# A nanobody against an archaeal lipoyl synthase

The target is an archaeal lipoyl synthase, an enzyme that inserts sulfur to make the lipoyl cofactor. The site is a mostly helical surface that mixes charged and hydrophobic side chains. The binder is a 117-residue nanobody, numbered sequentially rather than by an antibody scheme. All structures here are computer models, and their effects on binding are predicted rather than measured.

Target sequence: MIAGEVCTRGCRFCAVGTVRTPPDLDPEEPRELADAVKRMGLSYAVITVVNRDDLSDGGASHYKECIQRVSETNPGVGLELLCSDLDGNLDSLEMLLEGLPLKVFAHNVECVPRLDSVVRDPRASFEQSLKILRYAKEIRPDLMTKTSLMVGLGETDEEISEAMAMVREAGVDMITLGQYLQPSIRHLPIDRFPEPESFADWDGTARGLGFRAVASGPLVRSSYRAGLLWEEAMGGEPVVTRDSTGSAVSHIFSAERATSAKVENP

Starting binder: QVQLQESGGGLVQPGGSLRLSCAASGFTFSKNAMRWYRQAPGEEREFVAFISLSGRFTNYADSVKGRFTISRDNGKNTLYLQMNSLKPEDTAVYFCVAKLGVFDYSWGQGTQVTVSS

Here is the predicted structure of the unmutated complex.
């Protein structure tokens, strides 16, 4: 997770801390992240962000610098960005995605549209999330776009199917569905634990809608086997049928405060 | 109210050029991606070109790539399509299109382009 350890939003499902005025961006984070990816020997990395509504571009220029630096230091590593909604600012999204060396642009819709006000921060919505996902695909049709739904937040099966159809119609290529797990007693209660058969049915529904890659299961998270899921979207074997002996390694990075360590003389 | 008015169509010989314009009003032009579509007689409407809100990104249908250039002037709220090396297959009504929501498209009335010897 980059751009800080705290978020400017207070979504009722999220364990990330919330502040109105977070710390300044760390100018060393791009280098430190790139070095971390190199030390870990990753073949595929998922980079996540928090919401930075306090920044005029939502943090887009910083995210861009981080991704560019990781790519330069790590040629051949597949990169996925799990991005914020950038407060719906399409100018910021254009600046972010111009020339950005990504395989996957991801942004989570999290829940069905009816539950936006119950589950998500007031500044977030299913429609705004679809706006950025659709625009990302339109300006960069070479990128795979990806979203995630959590289930067990009070939605119906019909609403899940409708949300998947809306997501697919917006041009999103990849979807994951997983069980909502309550981070603490202060967070939303779990409404239900769908049976494994329900997740299998949703997998089939999503594939029937034309999603290029699907992962649906109780333990699935948005970063679940991300490199393998991307390979499926590119025409590889489905994730469900692939042996776990694959070499793809996924990692989610959090933003950290800068250390005083220097790699070279500044 | 959204208004999209195309102009610049007409009759042209094969190999010729035309420049279409679309005057836009009733929405914030600089905050919306713009498109050209076309419809030949008896055919479905087909995508021609896309331009992002800043103009940084463009995409074209394979049939026009290299011959057509989409552009915009956000100061004048105007969309353009420069069409070069025109072929009889380019004969169609050309529509200026704005996206105002994820699934909400507004269409102009169209301008006729006819490529004939």
């Amino acid at each position: 997770m980059i751009a800080g350890e705290v978020c400017t939003r207070g979504c009722r499902f999220c364990a990330v801390g919330t502040v109105r005025t977070p710390p300044d961006l760390d100018p060393e984070e791009p280098r430190e992240l790139a070095d971390a990816v190199k030390r870990m020997g990753l073949s595929y990395a998922v980079i996540t962000v928090v919401n930075r509504d306090d920044l005029s571009d939502g943090g887009a220029s910083h995210y861009k610098e981080c991704i560019q630096r990781v790519s330069e230091t790590n040629p051949g590593v597949g990169l996925e960005l799990l991005c914020s909604d950038l407060d719906g600012n399409l100018d910021s999204l254009e600046m972010l995605l111009e020339g950005l060396p990504l395989k996957v642009f991801a942004h989570n819709v999290e829940c069905v549209p009816r539950l936006d006000s119950v589950v998500r921060d007031p500044r977030a919505s299913f429609e705004q999330s679809l706006k950025i996902l659709r625009y990302a695909k339109e300006i960069r049709p070479d990128l795979m776009t990806k979203t995630s739904l959590m289930v067990g937040l009070g939605e119906t099966d019909e609403e899940i199917s409708e949300a998947m159809a809306m997501v697919r119609e917006a041009g999103v290529d990849m979807i994951t569905l997983g069980q909502y797990l309550q981070p603490s007693i202060r967070h939303l209660p779990i409404d239900r634990f769908p049976e494994p058969e329900s997740f299998a049915d949703w997998d089939g529904t999503a594939r029937g809608l034309g999603f290029r890659a699907v992962a649906s299961g109780p333990l699935v998270r948005s970063s679940y086997r991300a490199g393998l899921l991307w390979e499926e979207a590119m025409g590889g074997e489905p994730v469900v049928t692939r042996d776990s002996t694959g070499s793809a390694v996924s990692h989610i990075f959090s933003a950290e405060r800068a250390t005083s360590a220097k790699v070279e003389n500044p | 109210q959204v208004q999209l008015q195309e102009s610049g169509g007409g009759l042209v010989q094969p190999g010729g050029s035309l420049r279409l314009s679309c005057a836009a009003s009733g929405f914030t032009f600089s905050k919306n991606a713009m498109r050209w579509y076309r419809q030949a007689p008896g055919e479905e409407r087909e995508f021609v070109a896309f331009i992002s809100l800043s103009g940084r990104f463009t995409n074209y249908a394979d049939s026009v790539k290299g011959r057509f250039t989409i552009s915009r002037d956000n100061g004048k709220n105007t969309l353009y399509l420069q069409m070069n090396s025109l072929k009889p297959e380019d004969t169609a009504v050309y529509f200026c299109v704005a996206k105002l929501g994820v699934f909400d498209y507004s269409w102009g009335q169209g301008t006729q382009v006819t490529v004939s010897s």

The binder's CDR2 lies against the target's acidic D91, E94 and E98 and reaches across to Y135 and I139. CDR3 covers target R134 and a patch around L130 and M166, while CDR1 supplies salt bridges to target D91 and E138. Each trial edits the current lead, which at first is the starting binder.

## CDR2 and the acidic patch

Trial 1 changes L to I at position 53 and F to Y at position 57, both in CDR2. Carrying these edits, the binder is predicted to bind less well than the current lead. I53 still rests against target L90, D91 and Y135, but loses the leucine's contact and backbone hydrogen bond with E94. Y57 keeps target E94 and I139 while letting go of E98 and R140. Binder R56 settles against target E98, and binder N59 leaves target P141. The interface thins overall, though neither edit can be blamed alone.

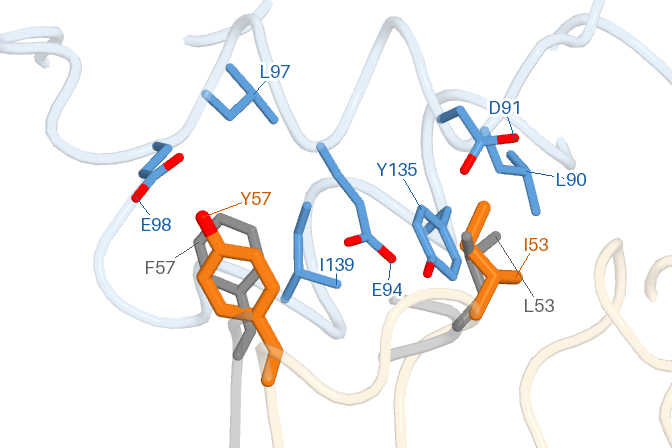
L to I at position 53 and F to Y at position 57 near target E94, Y135 and I139, with old side chains gray, new ones orange and target residues blue. These views use one predicted model apiece and draw its polar contacts as dashes; the description keeps to bonds found in a majority of the models.

Trial 2 changes only F to Y at position 57. Relative to the current lead, this makes a far poorer predicted binder, with no reliable placement on the target. F57 lies among target E94, E98, I139 and R140, where an added hydroxyl may be hard to accommodate. The contacts do not explain why tyrosine fares worse alone than alongside I53.

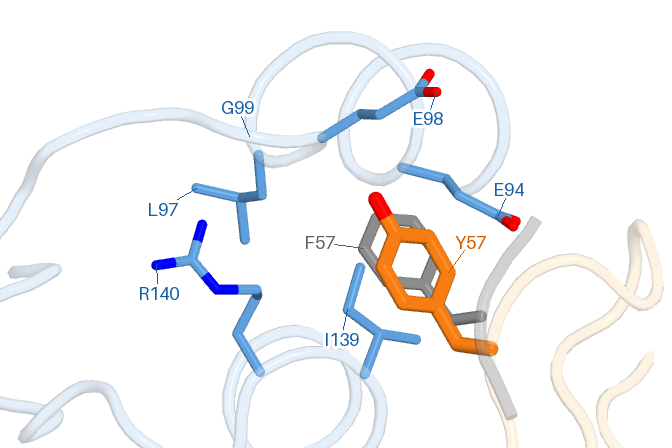
F to Y at position 57, among target E94, E98, I139 and R140.

Trial 3 changes S to D at position 52 and R to K at position 56. Swapping these in is expected to leave the binder much weaker, and its docking becomes uncertain. In the current lead, S52 hydrogen-bonds to target E94 and R56 forms a salt bridge with target E98. Aspartate would set one negative charge against another, while lysine keeps the positive charge but lacks arginine's broad hydrogen-bonding head. Either could contribute.

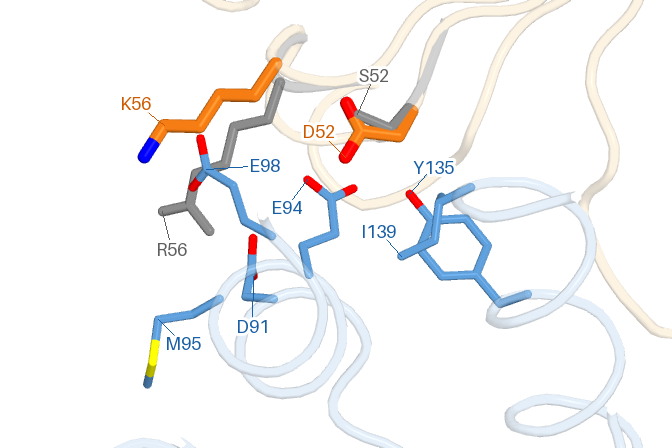
S to D at position 52 and R to K at position 56, laid onto the earlier design's pose near target E94 and E98.

Trial 4 changes K to N at position 31, in CDR1, and S to D at position 54. Built into the current lead, the pair sharply loosens predicted binding, and no dependable complex emerges. The edits remove the charge that pairs with target D91 and replace a hydrogen-bond donor to target E94 with an acid. Both make the binder more negative opposite an acidic surface, a plausible cause.

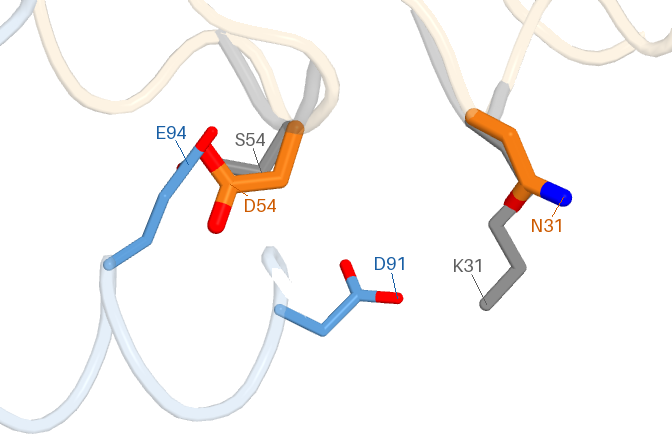
K to N at position 31 and S to D at position 54, laid onto the earlier design's pose beside target D91 and E94.

Trial 5 changes R to Y at position 56. With this edit, modelled binding is severely impaired and the binder has no trustworthy pose. Tyrosine cannot replace the salt bridge to target E98. Since the edit stands alone, it suggests that the arginine helps anchor CDR2.

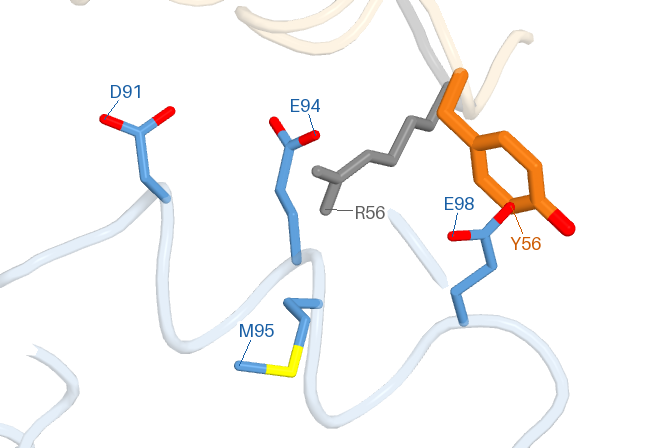
R to Y at position 56, laid onto the earlier design's pose near target E94 and E98.

Trial 6 changes S to A at position 54 and R to H at position 56. The result is a much poorer predicted binder than the current lead, again without a settled position. Alanine lacks the hydroxyl that bonds to target E94, and histidine, short and mostly neutral, is an unlikely substitute in the salt bridge to target E98. Their separate costs are unknown.

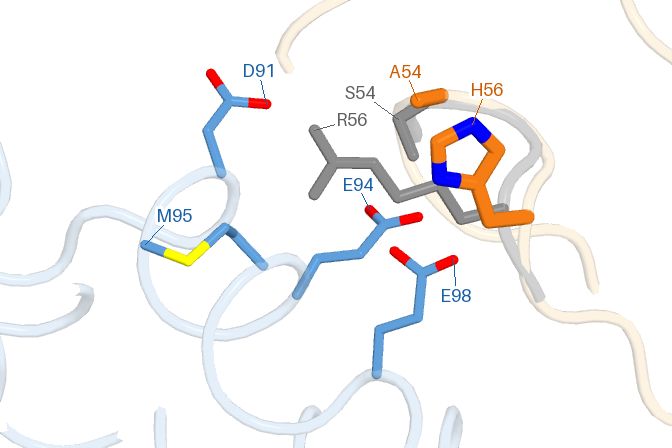
S to A at position 54 and R to H at position 56, near target E94 and E98.

## Around Y135 and the flanks of the site

Trial 7 changes A to P at position 33, in CDR1. Swapping in proline is predicted to leave the binder weaker. Alanine only grazes target Y135, whereas proline sits against it, and binder R56 gains contact with target E98. In CDR3, however, K99 stops leaning on target R134, and V102 and F103 both lose target L130. The local gain seems to cost a good fit elsewhere.

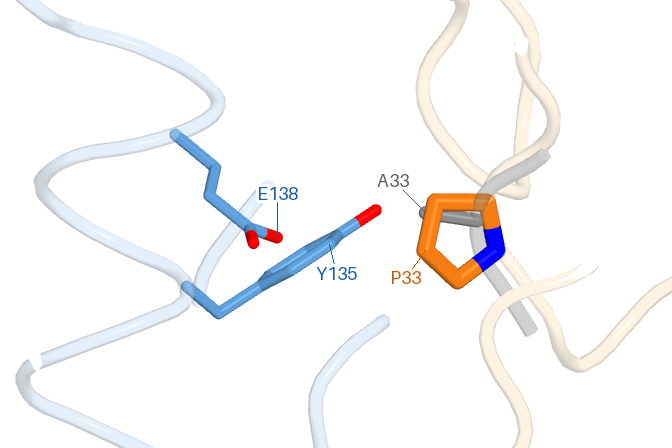
A to P at position 33, beside target Y135 and E138.

Trial 8 changes S to G at position 54, R to S at position 56 and F to M at position 103. Together they greatly loosen computed binding and leave the docking unresolved. CDR2 gives up the side chains that bond to target E94 and E98, while CDR3 loses the ring lying against target L130, M166, E169 and A170. With both ends of the interface altered, the loss cannot be assigned to one edit.

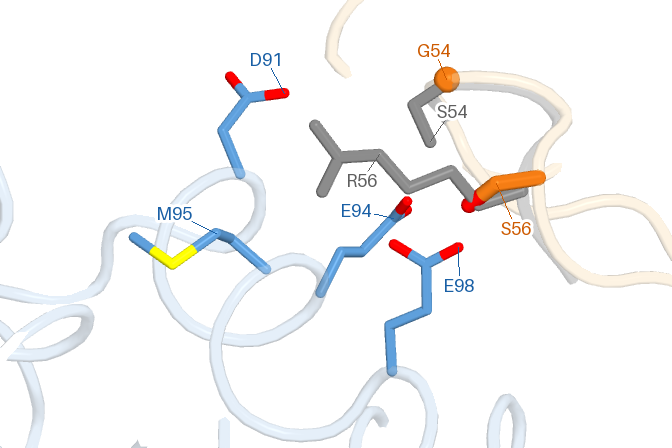
S to G at position 54 and R to S at position 56, laid onto the earlier design's pose near target E94 and E98.

Trial 9 changes F to V at position 50, at the start of CDR2. Carrying valine, the binder is predicted to be heavily impaired, with no credible bound arrangement. F50 covers target E138 and I139. Valine is also hydrophobic but probably too short to reach them.

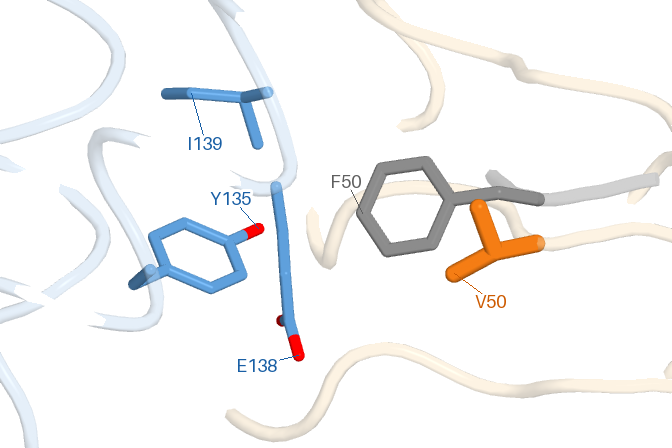
F to V at position 50, near target E138 and I139.

## CDR3 and the start of CDR2

Trial 10 changes K to Y at position 99, in CDR3. Relative to the current lead, this makes a better predicted binder. K99 forms a salt bridge with target E138 but also presses its positive charge close to target R134. Tyrosine keeps the contact with R134 and drops both charge interactions, so relieving the repulsion appears to be worth more than the bridge. This variant becomes the current lead.

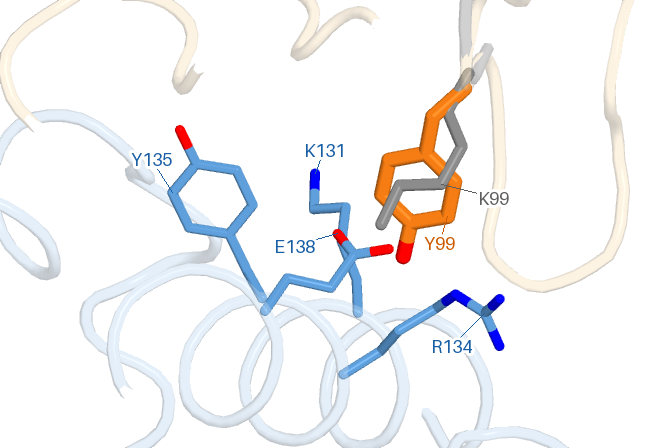
K to Y at position 99, beside target R134 and E138.

Trial 11 changes F to R at position 103. Swapping in arginine is expected to leave the binder far weaker. It gains a salt bridge with target E169 but abandons the ring's contacts with L130, M166 and A170, and binder V102 loses target K131. Binder R35 is no longer near the like charge of target R134, yet that does not rescue it. An ion pair seems a poor trade for covering this largely hydrophobic patch.

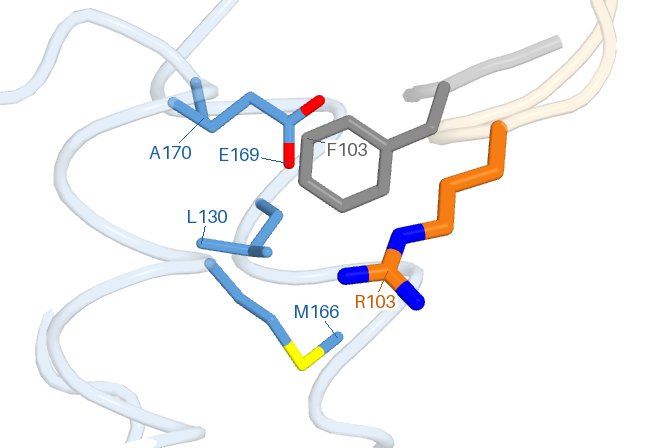
F to R at position 103, among target L130, M166, E169 and A170.

Trial 12 changes F to N at position 50. In the current lead, this edit greatly loosens predicted binding. Asparagine only brushes target E138 and loses I139. A smaller polar residue thus fares badly here, as the smaller hydrophobic valine does, suggesting that the ring's size and reach matter.

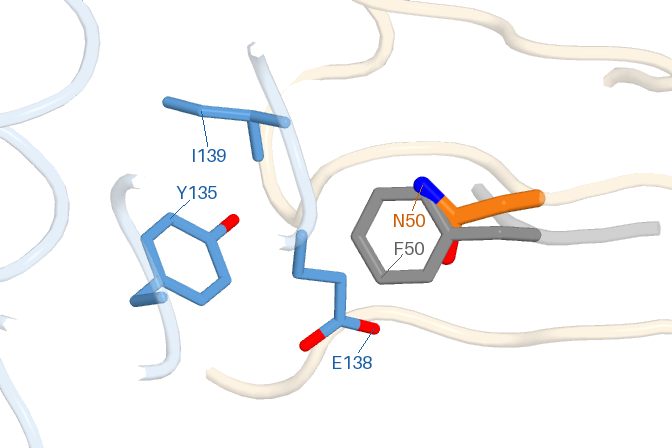
F to N at position 50, near target E138 and I139.

Trial 13 changes S to N at position 52. With asparagine, modelled binding falls far below the current lead's, and the binder cannot be placed with confidence. Asparagine could in principle donate a hydrogen bond to target E94, as serine does. Its poor showing, like that of the aspartate variant, may mean there is room only for a small side chain.

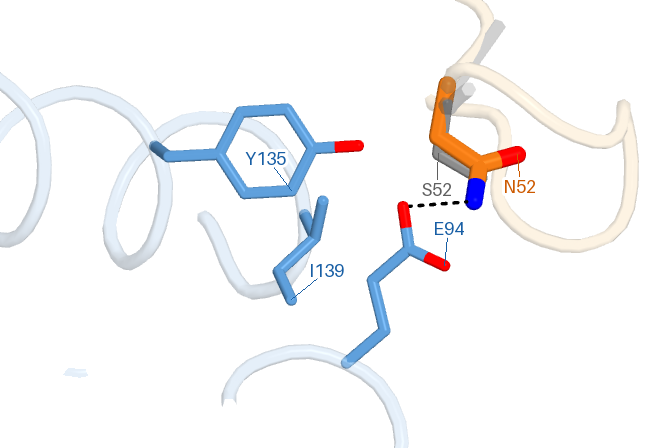
S to N at position 52, near target E94, Y135 and I139.

## The loops along R134 and Y135

Trial 14 changes A to P at position 33, Y to E at position 99 and Y to D at position 105. These edits make a better predicted binder than the current lead. E99 stays against target R134 and adds a salt bridge to it, despite lying near the like-charged target E138. D105 turns a hydrogen bond with R134 into a salt bridge, and the backbone of binder G101 also bonds to that arginine. P33 touches target Y135, as alanine by now does too. Binder L53 loses its close fit against target E94, and binder F57 leaves target R140.

The charge pairing is the likeliest source of the gain, but no edit is isolated, and proline alone was unfavorable in trial 7. All three edits are carried forward.

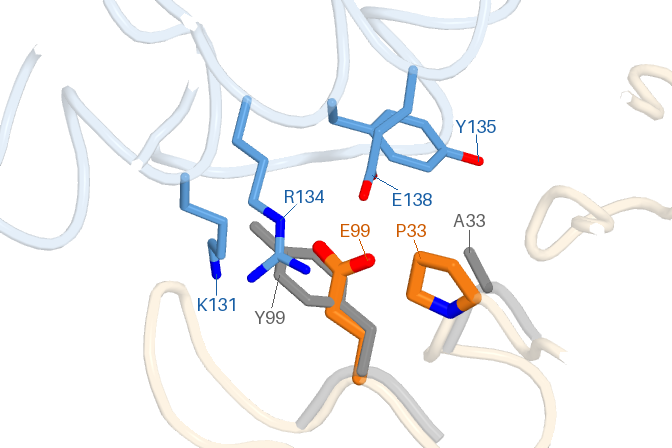
Y to E at position 99 and A to P at position 33, near target R134, Y135 and E138.

Trial 15 changes N to S at position 32 and L to I at position 53. Swapping these in is predicted to leave the binder stronger. Neither residue at position 32 makes a lasting target contact. I53 adds contact with target D91 while retaining L90, Y135 and the backbone hydrogen bonds to E94 and Y135. Binder K31 loses its salt bridge to D91. Isoleucine also appears in the weaker variant of trial 1, so any benefit may depend on its neighbors, and S32 could act indirectly. Both edits join the current lead.

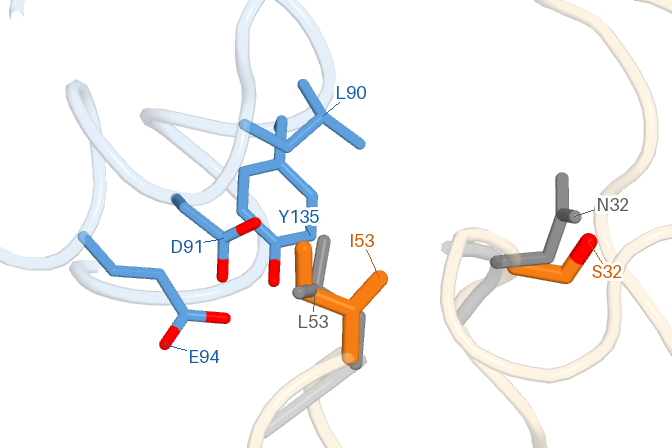
N to S at position 32 and L to I at position 53, near target L90, D91 and Y135.

Trial 16 changes I to L at position 53, E to D at position 99 and D to E at position 105. The combination greatly loosens predicted binding, although every charge is conserved. D99 keeps the salt bridge to target R134 but no longer lies along its side chain, and E105 scarcely reaches that arginine. L53 gives up target D91, which regains its bridge to binder K31, and binder V102 loses target E127. Side-chain length around R134 probably matters, though the edits are not separated. None is kept.

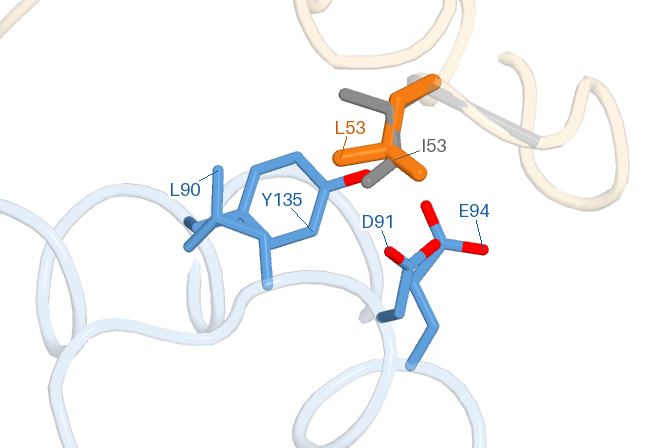
I to L at position 53, near target L90, D91, E94 and Y135.

## What the target wants

The best design is that of trial 15, with S32, P33, I53, E99 and D105 in place of the starting residues. It is predicted to bind far better than the start, and its modelled interface is confident.

Final binder: QVQLQESGGGLVQPGGSLRLSCAASGFTFSKSPMRWYRQAPGEEREFVAFISISGRFTNYADSVKGRFTISRDNGKNTLYLQMNSLKPEDTAVYFCVAELGVFDDSWGQGTQVTVSS

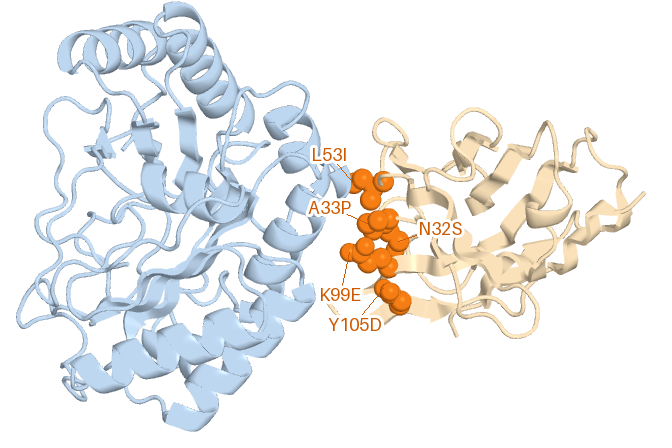
The whole final complex, with the target pale blue, the binder pale orange and side chains that differ from the start as orange spheres.

At the acidic patch, the predictions favor small hydroxyl donors at binder positions 52 and 54 for target E94, and arginine at 56, which in the final design bridges both E94 and E98. They favor phenylalanine at 50 and 57 around target I139, and at 103 over target L130 and M166. Position 53 suits an aliphatic side chain against target L90 and Y135. Around target R134, they favor glutamate at 99 with aspartate at 105, supported by backbone hydrogen bonding from the loop. Binder R35 and N59 hold target E138 in both the starting and final designs, but are untested.

The predictions argue against acids facing target E94, lysine beside target R134, replacing R56, shrinking F50, adding a hydroxyl to F57 and trading F103 for a charge. S32, P33 and I53 are favored only in the combinations tried, and even charge-preserving swaps call for caution.